The site in question is largely a stretch of beta strand, with backbone groups available for hydrogen bonding and a mix of greasy and polar side chains around them. A binder has to pair with that backbone while fitting its own side chains between the target's. The target is an FeS cluster biogenesis domain-containing protein from Cytobacillus, possibly just one domain of it, and the binder is a nanobody. All structures and outcomes here are computed predictions, with no affinity measurements behind them.

Target: MSVMFTFTSEAIEAIQSFQKDETTPSYVRYRIANVCCNQMQYDLAMTASAMPQEKIINFNGVDVLYHPADLKYLEGTEIDYKDDGFFIRSPHPLVATF

Starting nanobody: QVQLVESGGGLVQAGGSLRLSCAASGSSISTYNMGWYRQAPGKQRELVAVISRNGRILYADSVEGRSTISSDNAKNTVYLQLSSLKPEDTAVYYCNAELNEGGKLARLTFYWGQGTQVTVSS

Co-folded model of the target and the binder:
């Protein structure tokens, strides 16, 4: 199995806290929003529904959606929560994405 | 968004020094974490140095003690000073701008330059 992306315990706890509000969407979507020219963009957002081709990973009760085509870019990344915000970290250069 | 153009590469003898420059346009470098990466033939692109927007600096082990990253916001330019160069430092060096938009949710964007070749002869 390939090494998947991870969420820190801080990130999971923050999402769980937000989801206690019944108006908060049920899914977190982690995706590649743009791969063009000299840029690559990762996006983490809340959403109410899954798209047909998306897969779900559950992290301690938090459902995270991703598209399998994105997985090669998402692998090895870590989502963290600090200073009242989420951050995406990549420990490796993404040279294959260009 | 931001455009990055590297310069300062070239052929240098082992033990020599080079200063690479990364000129940014379209946006201020003060909004990004700025970095230098390199890719040698047949190898994956690897981190060399990063200077975060709040001034924290990280170097790869392979260049620690032999490199200095710095920024000049007025010139919108990031520099990498390489010294005590070795043939193993031969690579294309790429400038990178990382925008990490924190908040209730997150967006991470990387911007890359076209690279500048550094060749270190023995």
């Amino acid at each position: 199995m390939s090494v998947m992306f991870t969420f820190t315990s801080e990130a999971i706890e923050a999402i769980q806290s937000f989801q206690k509000d019944e108006t908060t969407p049920s899914y977190v979507r982690y995706r590649i929003a743009n791969v063009c020219c000299n840029q690559m963009q990762y996006d983490l957002a809340m959403t109410a529904s899954a798209m047909p081709q998306e897969k779900i990973i559950n992290f301690n009760g938090v459902d995270v959606l991703y598209h399998p085509a994105d997985l090669k870019y998402l692998e090895g990344t870590e989502i963290d929560y600090k200073d009242d915000g989420f951050f995406i970290r990549s420990p490796h250069p993404l040279v294959a994405t260009f | 968004q931001v455009q990055l153009v590297e310069s300062g590469g070239g052929l240098v003898q082992a033990g020599g020094s080079l200063r690479l420059s990364c000129a940014a346009s379209g946006s201020s470098i003060s909004t990004y974490n700025m970095g230098w990466y390199r890719q040698a033939p047949g190898k994956q692109r690897e981190l060399v140095a990063v200077i975060s927007r709040n001034g924290r600096i990280l170097y790869a082990d392979s260049v620690e003690g032999r490199s200095t990253i710095s920024s000049d916001n007025a010139k919108n330019t990031v520099y990498l000073q390489l010294s005590s160069l070795k043939p193993e430092d031969t690579a294309v060096y790429y400038c990178n701008a990382e925008l990490n938009e924190g908040g209730k949710l997150a967006r991470l964007t990387f911007y890359w330059g076209q690279g500048t070749q550094v060749t270190v002869s023995s």

Numbering runs sequentially along each chain, not by an antibody scheme. At the start, the binder's CDR3 lies along target residues 40 to 44. Each design is built from, and compared with, the best one so far, which I call the incumbent.

## Design 1

The first substitution is F110->I. In CDR3, F110 makes a backbone hydrogen bond with target M40 and rests against Y42 and L94. Predicted binding is greatly improved, and this becomes the incumbent. I110 keeps the M40 bond and the Y42 contact but gives up L94, while the binder's V2 gains a hydrogen bond to target N38. A compact, beta-branched hydrophobic side chain probably suits this strand better than a ring does.

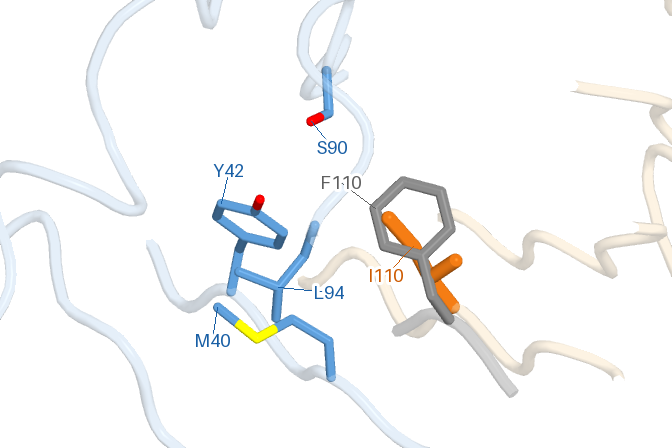
F110->I beside target M40, Y42 and L94, with the old side chain gray, the new one orange and target residues blue. Dashes in these pictures mark polar contacts in a single prediction; the discussion ignores those that don't recur across predictions.

## Design 2

Next comes L108->F/Y111->H, both in CDR3. L108 pairs with the backbone of target Y42 and touches Y42, I88 and S90, while Y111 lies against Q39. The design is predicted to bind much worse. H111 stays on Q39 and F108 reaches target I79, F86 and F87, but the binder shifts and its N100 loses target F87 and I88. The added contacts apparently do not pay for the rearrangement.

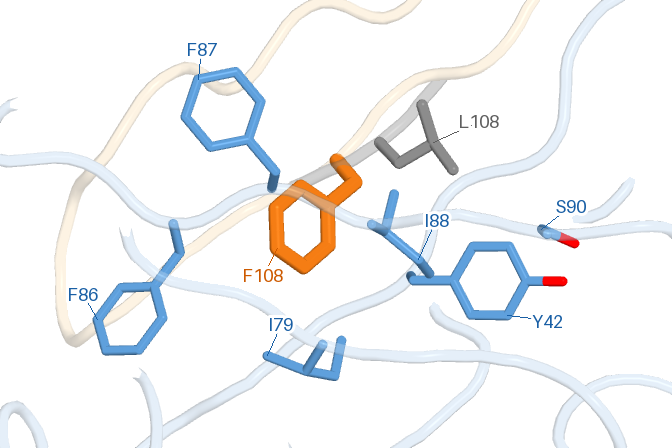
L108->F with target Y42, I79, F86, F87 and I88.

## Design 3

This design is N100->R/L108->I/T109->S. In CDR3, N100 touches target F87 and hydrogen bonds to the I88 backbone, L108 sits against Y42 and I88, and T109 touches Q39 and hydrogen bonds to Q41. Predicted affinity falls sharply, and no reliable binding geometry emerges. Two of the changes look conservative, but they alter side-chain branching within the paired strand. Any of the three could be responsible.

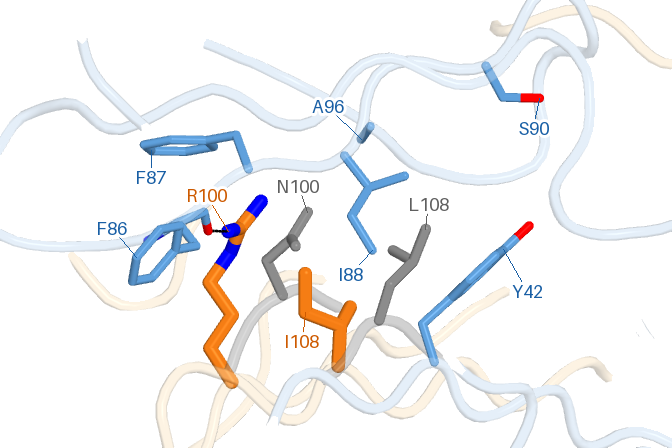
L108->I and N100->R near target Y42, F87 and I88.

## Design 4

R107->H/I110->T changes a CDR3 arginine that leans on target Q41 and the isoleucine that covers Y42. The result is a large predicted loss, with the complex too uncertain to read contacts from. Threonine keeps the branching but puts a hydroxyl where hydrocarbon met the tyrosine, and histidine lacks arginine's reach. Either may hurt.

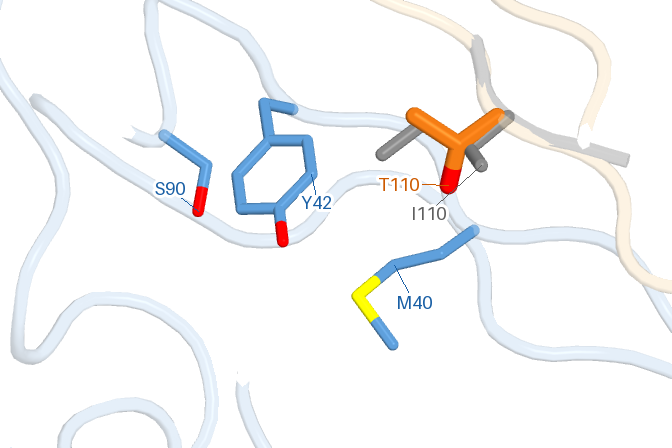
I110->T beside target M40, Y42 and S90.

## Design 5

A106->R stands alone. This CDR3 alanine pairs with the backbone of target L44 and points its methyl at F86 and I88. The substitution is predicted to diminish binding severely, and the binder has no dependable placement. A long, charged side chain is probably a poor fit for this tight hydrophobic spot.

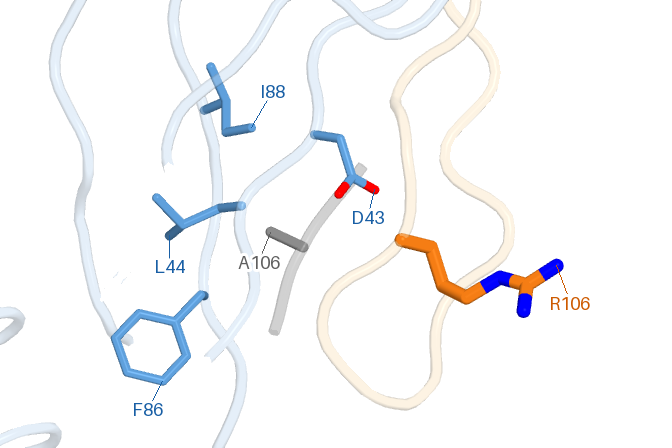
A106->R laid onto the earlier design's pose, with target L44, F86 and I88.

## Design 6

L105->V/A106->F/R107->Y rewrites three consecutive CDR3 residues. L105 nestles among target F18, V28, L44, A45, M46 and F86, A106 faces F86 and I88, and R107 touches Q41. Predicted binding is greatly reduced, with no settled pose. Valine may underfill the leucine's site and phenylalanine may overfill the alanine's, though the three effects cannot be separated.

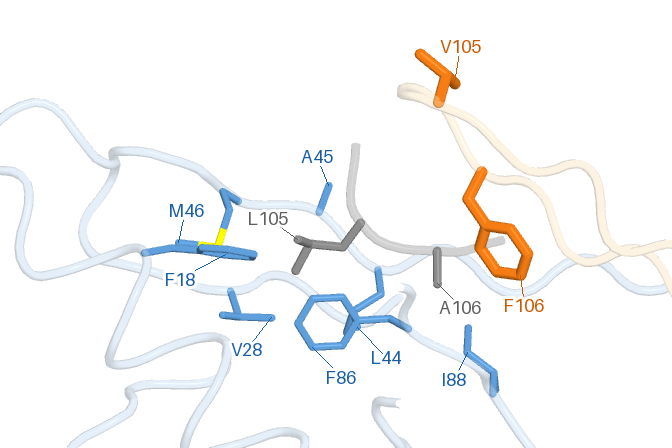
A106->F and L105->V laid onto the earlier design's pose, with target F18, V28, L44, F86 and I88.

## Design 7

In L105->F/R107->T/T109->V, the leucine comes from that same hydrophobic patch, and the other two residues both touch target Q41, T109 with a hydrogen bond. This is predicted to bind far worse. T107 gains a hydrogen bond to target D43, but V109 cannot make one to Q41. F105 loses F18, V28 and the backbone bond to L44, and the shift in pose detaches the binder's N100. The ring plausibly cannot settle where leucine does.

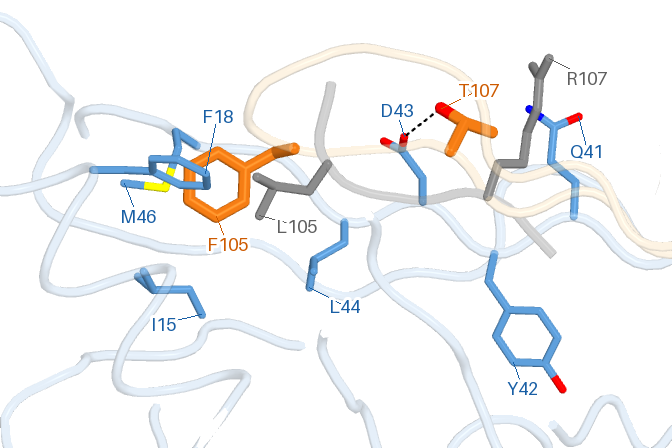
L105->F and R107->T near target F18, Q41, D43 and L44.

## Design 8

I110->T/Y111->F alters the residues that lie against target Y42 and Q39, respectively. Predicted affinity decreases steeply. F111 still touches Q39, and T110 keeps its backbone bond to M40 but no longer contacts Y42. That suggests branching alone is not enough at 110, although the missing tyrosine hydroxyl may also count.

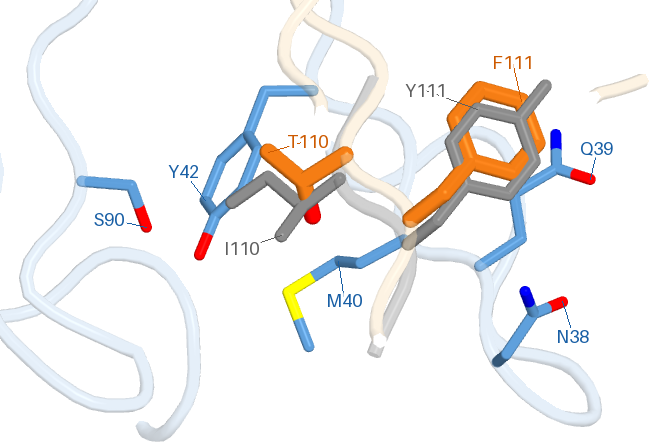
I110->T and Y111->F with target Q39, M40 and Y42.

## Design 9

With T109->S/Y111->G, both substitutions fall on residues touching target Q39, and T109 also bonds to Q41. A heavy predicted loss follows, and the binder's position is unresolved. Serine keeps the hydroxyl but drops a methyl, and glycine removes the side chain altogether. Together they probably leave the strand floppier and the glutamines less covered.

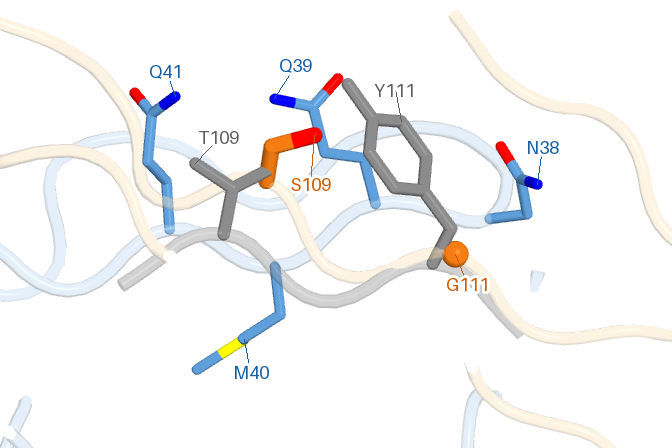
T109->S and Y111->G laid onto the earlier design's pose, with target Q39 and Q41.

## Design 10

R107->I/Y111->R replaces the binder's contacts with target Q41 and Q39, respectively. The pair is predicted to bind much worse and yields no trustworthy complex. Isoleucine offers no polar group to the area around target Q41 and D43, which may matter, but the arginine at 111 is an equally open suspect.

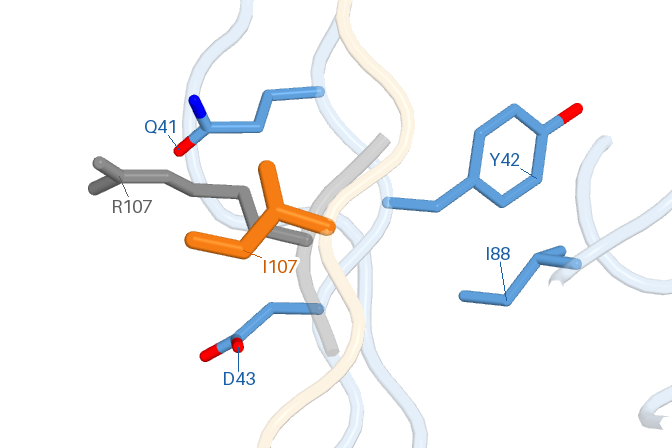
R107->I near target Q41, Y42 and D43.

## Design 11

I110->F/Y111->E restores the original ring next to target Y42 and puts an acid where tyrosine meets Q39. Predicted binding is strongly reduced, and the docking becomes uncertain. Design 1 already favors isoleucine over phenylalanine. Since the starting nanobody holds a pose with F110, the glutamate likely does harm of its own.

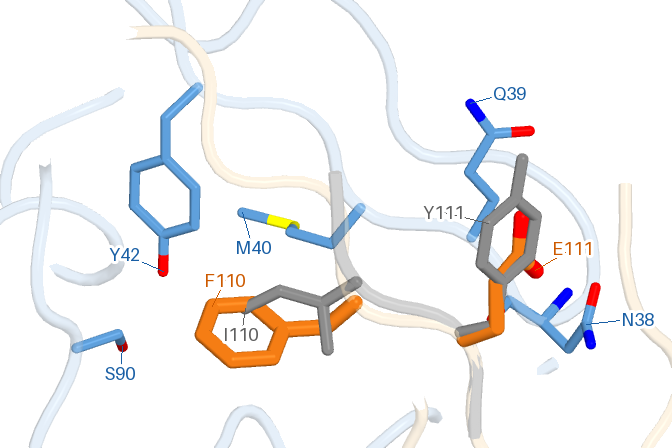
I110->F and Y111->E laid onto the earlier design's pose, with target Q39, M40 and Y42.

## Design 12

L108->F/Y111->K revisits the leucine against target Y42, I88 and S90 and the tyrosine against Q39. Predicted affinity decreases, though less drastically than in design 2. F108 makes the same contacts as it did there, and a shift again detaches the binder's N100. K111 touches target N38 and hydrogen bonds to Q39, which may explain why it fares better than histidine.

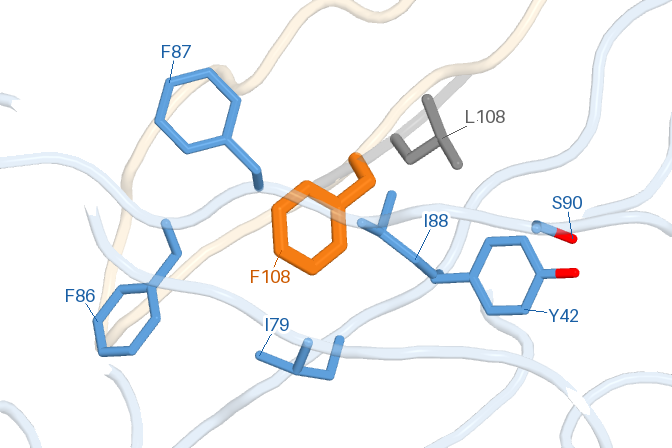
L108->F among target Y42, I79, F86, F87 and I88.

## Design 13

L105->V/T109->Q/I110->Y touches the hydrophobic anchor near target F18, the hydrogen bond to Q41 and the contact with Y42. It is predicted to diminish binding greatly, leaving no credible pose. A ring at 110 runs against design 1, and valine may again be too short at 105, but neither is isolated here.

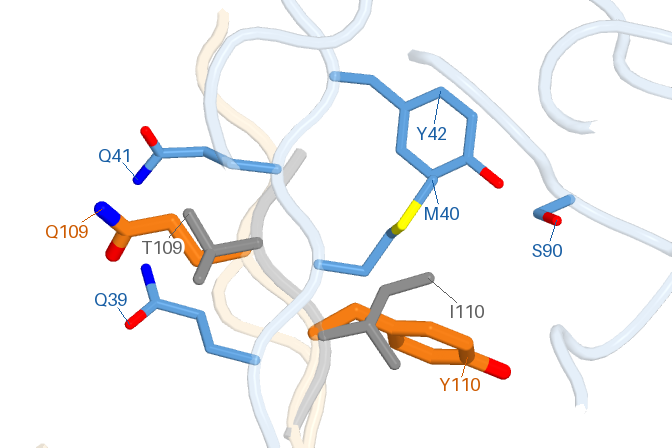
I110->Y and T109->Q laid onto the earlier design's pose, with target Q39, Q41 and Y42.

## Design 14

L105->H/L108->V/Y111->R swaps the leucine by target F18 and M46, the leucine by Y42 and I88, and the tyrosine by Q39. The predicted loss is large, and contacts cannot be assigned. Making one hydrophobic anchor polar while shortening the other probably removes too much nonpolar contact.

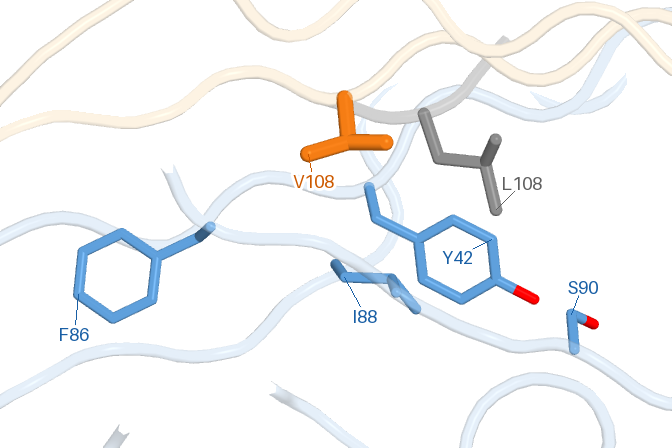
L108->V beside target Y42, F86 and I88.

## Design 15

K104->N/A106->T changes a CDR3 lysine that touches target A45 and the alanine facing F86 and I88. Predicted binding is improved, making this the incumbent. N104 keeps A45 and adds a hydrogen bond to the M46 backbone. T106 keeps the alanine's contacts, adds side-chain contact with L44 and F87, and hydrogen bonds to the F86 backbone. The binder's W112 loses one bond to target N38. Short polar side chains seem able to reach backbone groups here without crowding, though the credit cannot be divided.

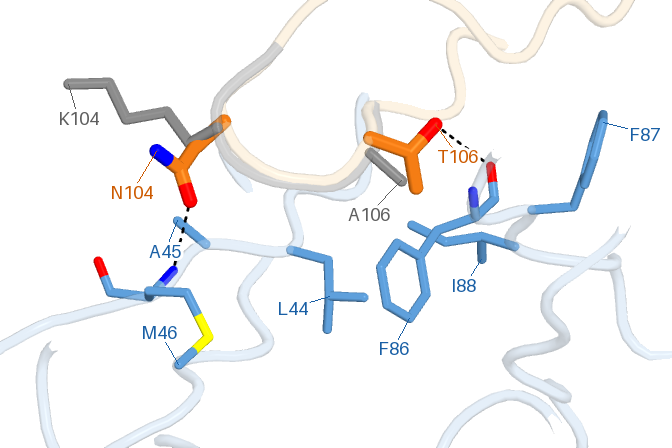
A106->T and K104->N with target L44, A45, M46, F86 and I88.

## Design 16

Y111->Q is a single substitution at the tyrosine lying against target Q39. It is predicted to bind worse. Q111 hydrogen bonds to Q39 and touches N38, but the pose moves: the binder's Y37 gains target S90, while its V2 and N100 lose their contacts. Tyrosine may help hold the binder's orientation. A similar shift appears in designs 2 and 12, so it need not have come from F108.

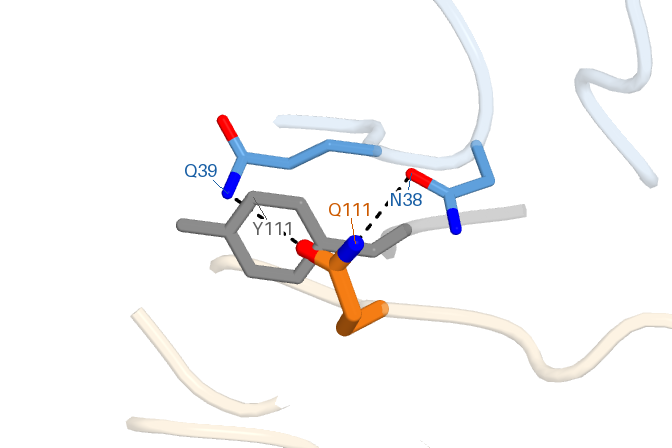
Y111->Q beside target N38 and Q39.

## Design 17

In N33->D/L99->R/N100->H, neither N33 in CDR1 nor L99 in CDR3 has a steady target contact, while N100 touches target F87 and I88 and bonds to the I88 backbone. The outcome is a predicted gain, and all three are carried forward. D33 and R99 stay off the target, H100 keeps F87 and the hydrogen bond, and the binder's W112 regains its bond to target N38. These contacts do not clearly explain the gain.

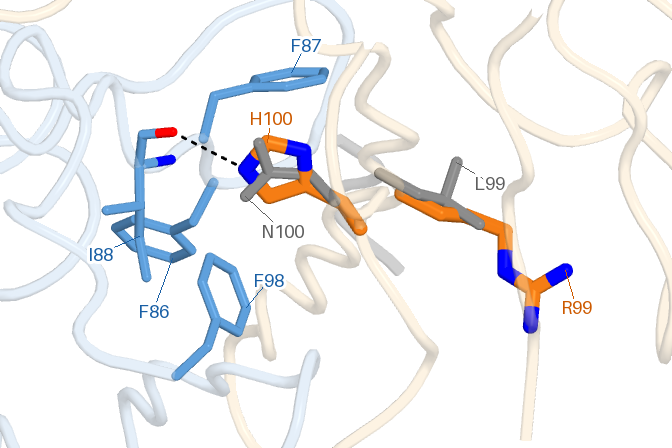
N100->H and L99->R near target F87, I88 and F98.

## Design 18

L108->I/T109->A changes the leucine against target Y42 and I88 and the threonine that touches Q39 and bonds to Q41. Predicted affinity drops a long way, and no convincing complex forms. Alanine cannot make that hydrogen bond, and isoleucine, also present in design 3, may have the wrong shape for the leucine's site.

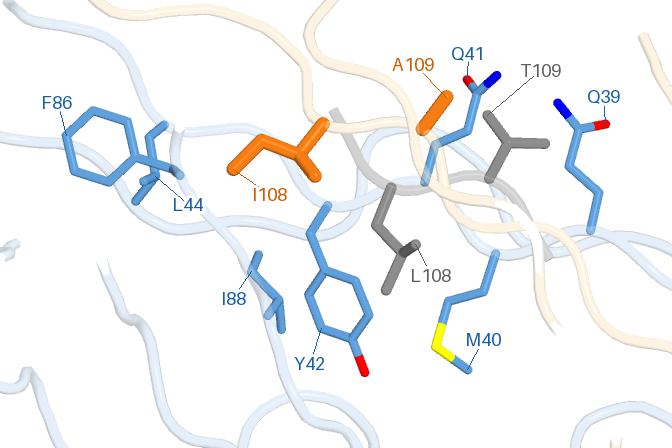
L108->I and T109->A with target Q39, Q41, Y42 and I88.

## The overall best

Design 17 is the best, carrying N33->D/L99->R/N100->H/K104->N/A106->T/F110->I. It is predicted to bind far better than the start, with moderate confidence in the modelled interface.

Final nanobody: QVQLVESGGGLVQAGGSLRLSCAASGSSISTYDMGWYRQAPGKQRELVAVISRNGRILYADSVEGRSTISSDNAKNTVYLQLSSLKPEDTAVYYCNAERHEGGNLTRLTIYWGQGTQVTVSS

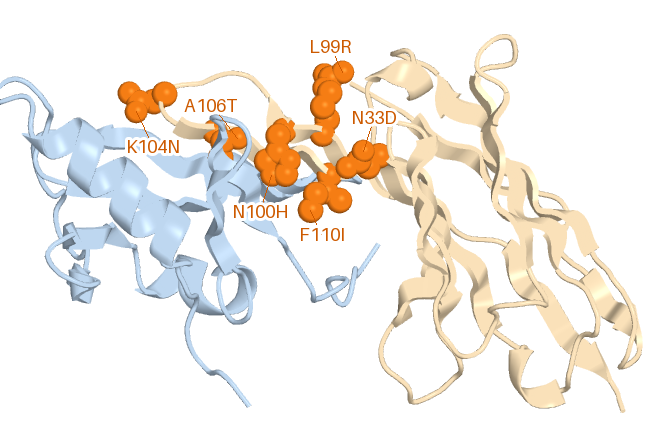
The final complex, with the target pale blue, the binder pale orange and side chains that differ from the start as orange spheres.

## What this target wants

The predictions favor a CDR3 that pairs as a strand, with binder residues 105 and 106, 108, 110 and 112 bonding to the backbones of target L44, Y42, M40 and N38, respectively. On the hydrophobic side they favor leucine at 105 by target F18 and M46, leucine at 108 between Y42 and I88, and isoleucine at 110 against Y42. The isoleucine is the only predicted gain traced to one substitution.

Among the binder's polar residues, the predictions favor N104, T106 and H100, which bond to the backbones of target M46, F86 and I88. They also favor keeping T109 on target Q41, Y111 on Q39, and R107, which forms a salt bridge with D43 despite the like charge of target R31 nearby.

They argue against a large side chain at 106, a ring or threonine at 110, and replacing Y111 or either leucine, though much of that evidence comes from combined substitutions. Extra contacts that come with a shift in the pose give no predicted gain in any design here.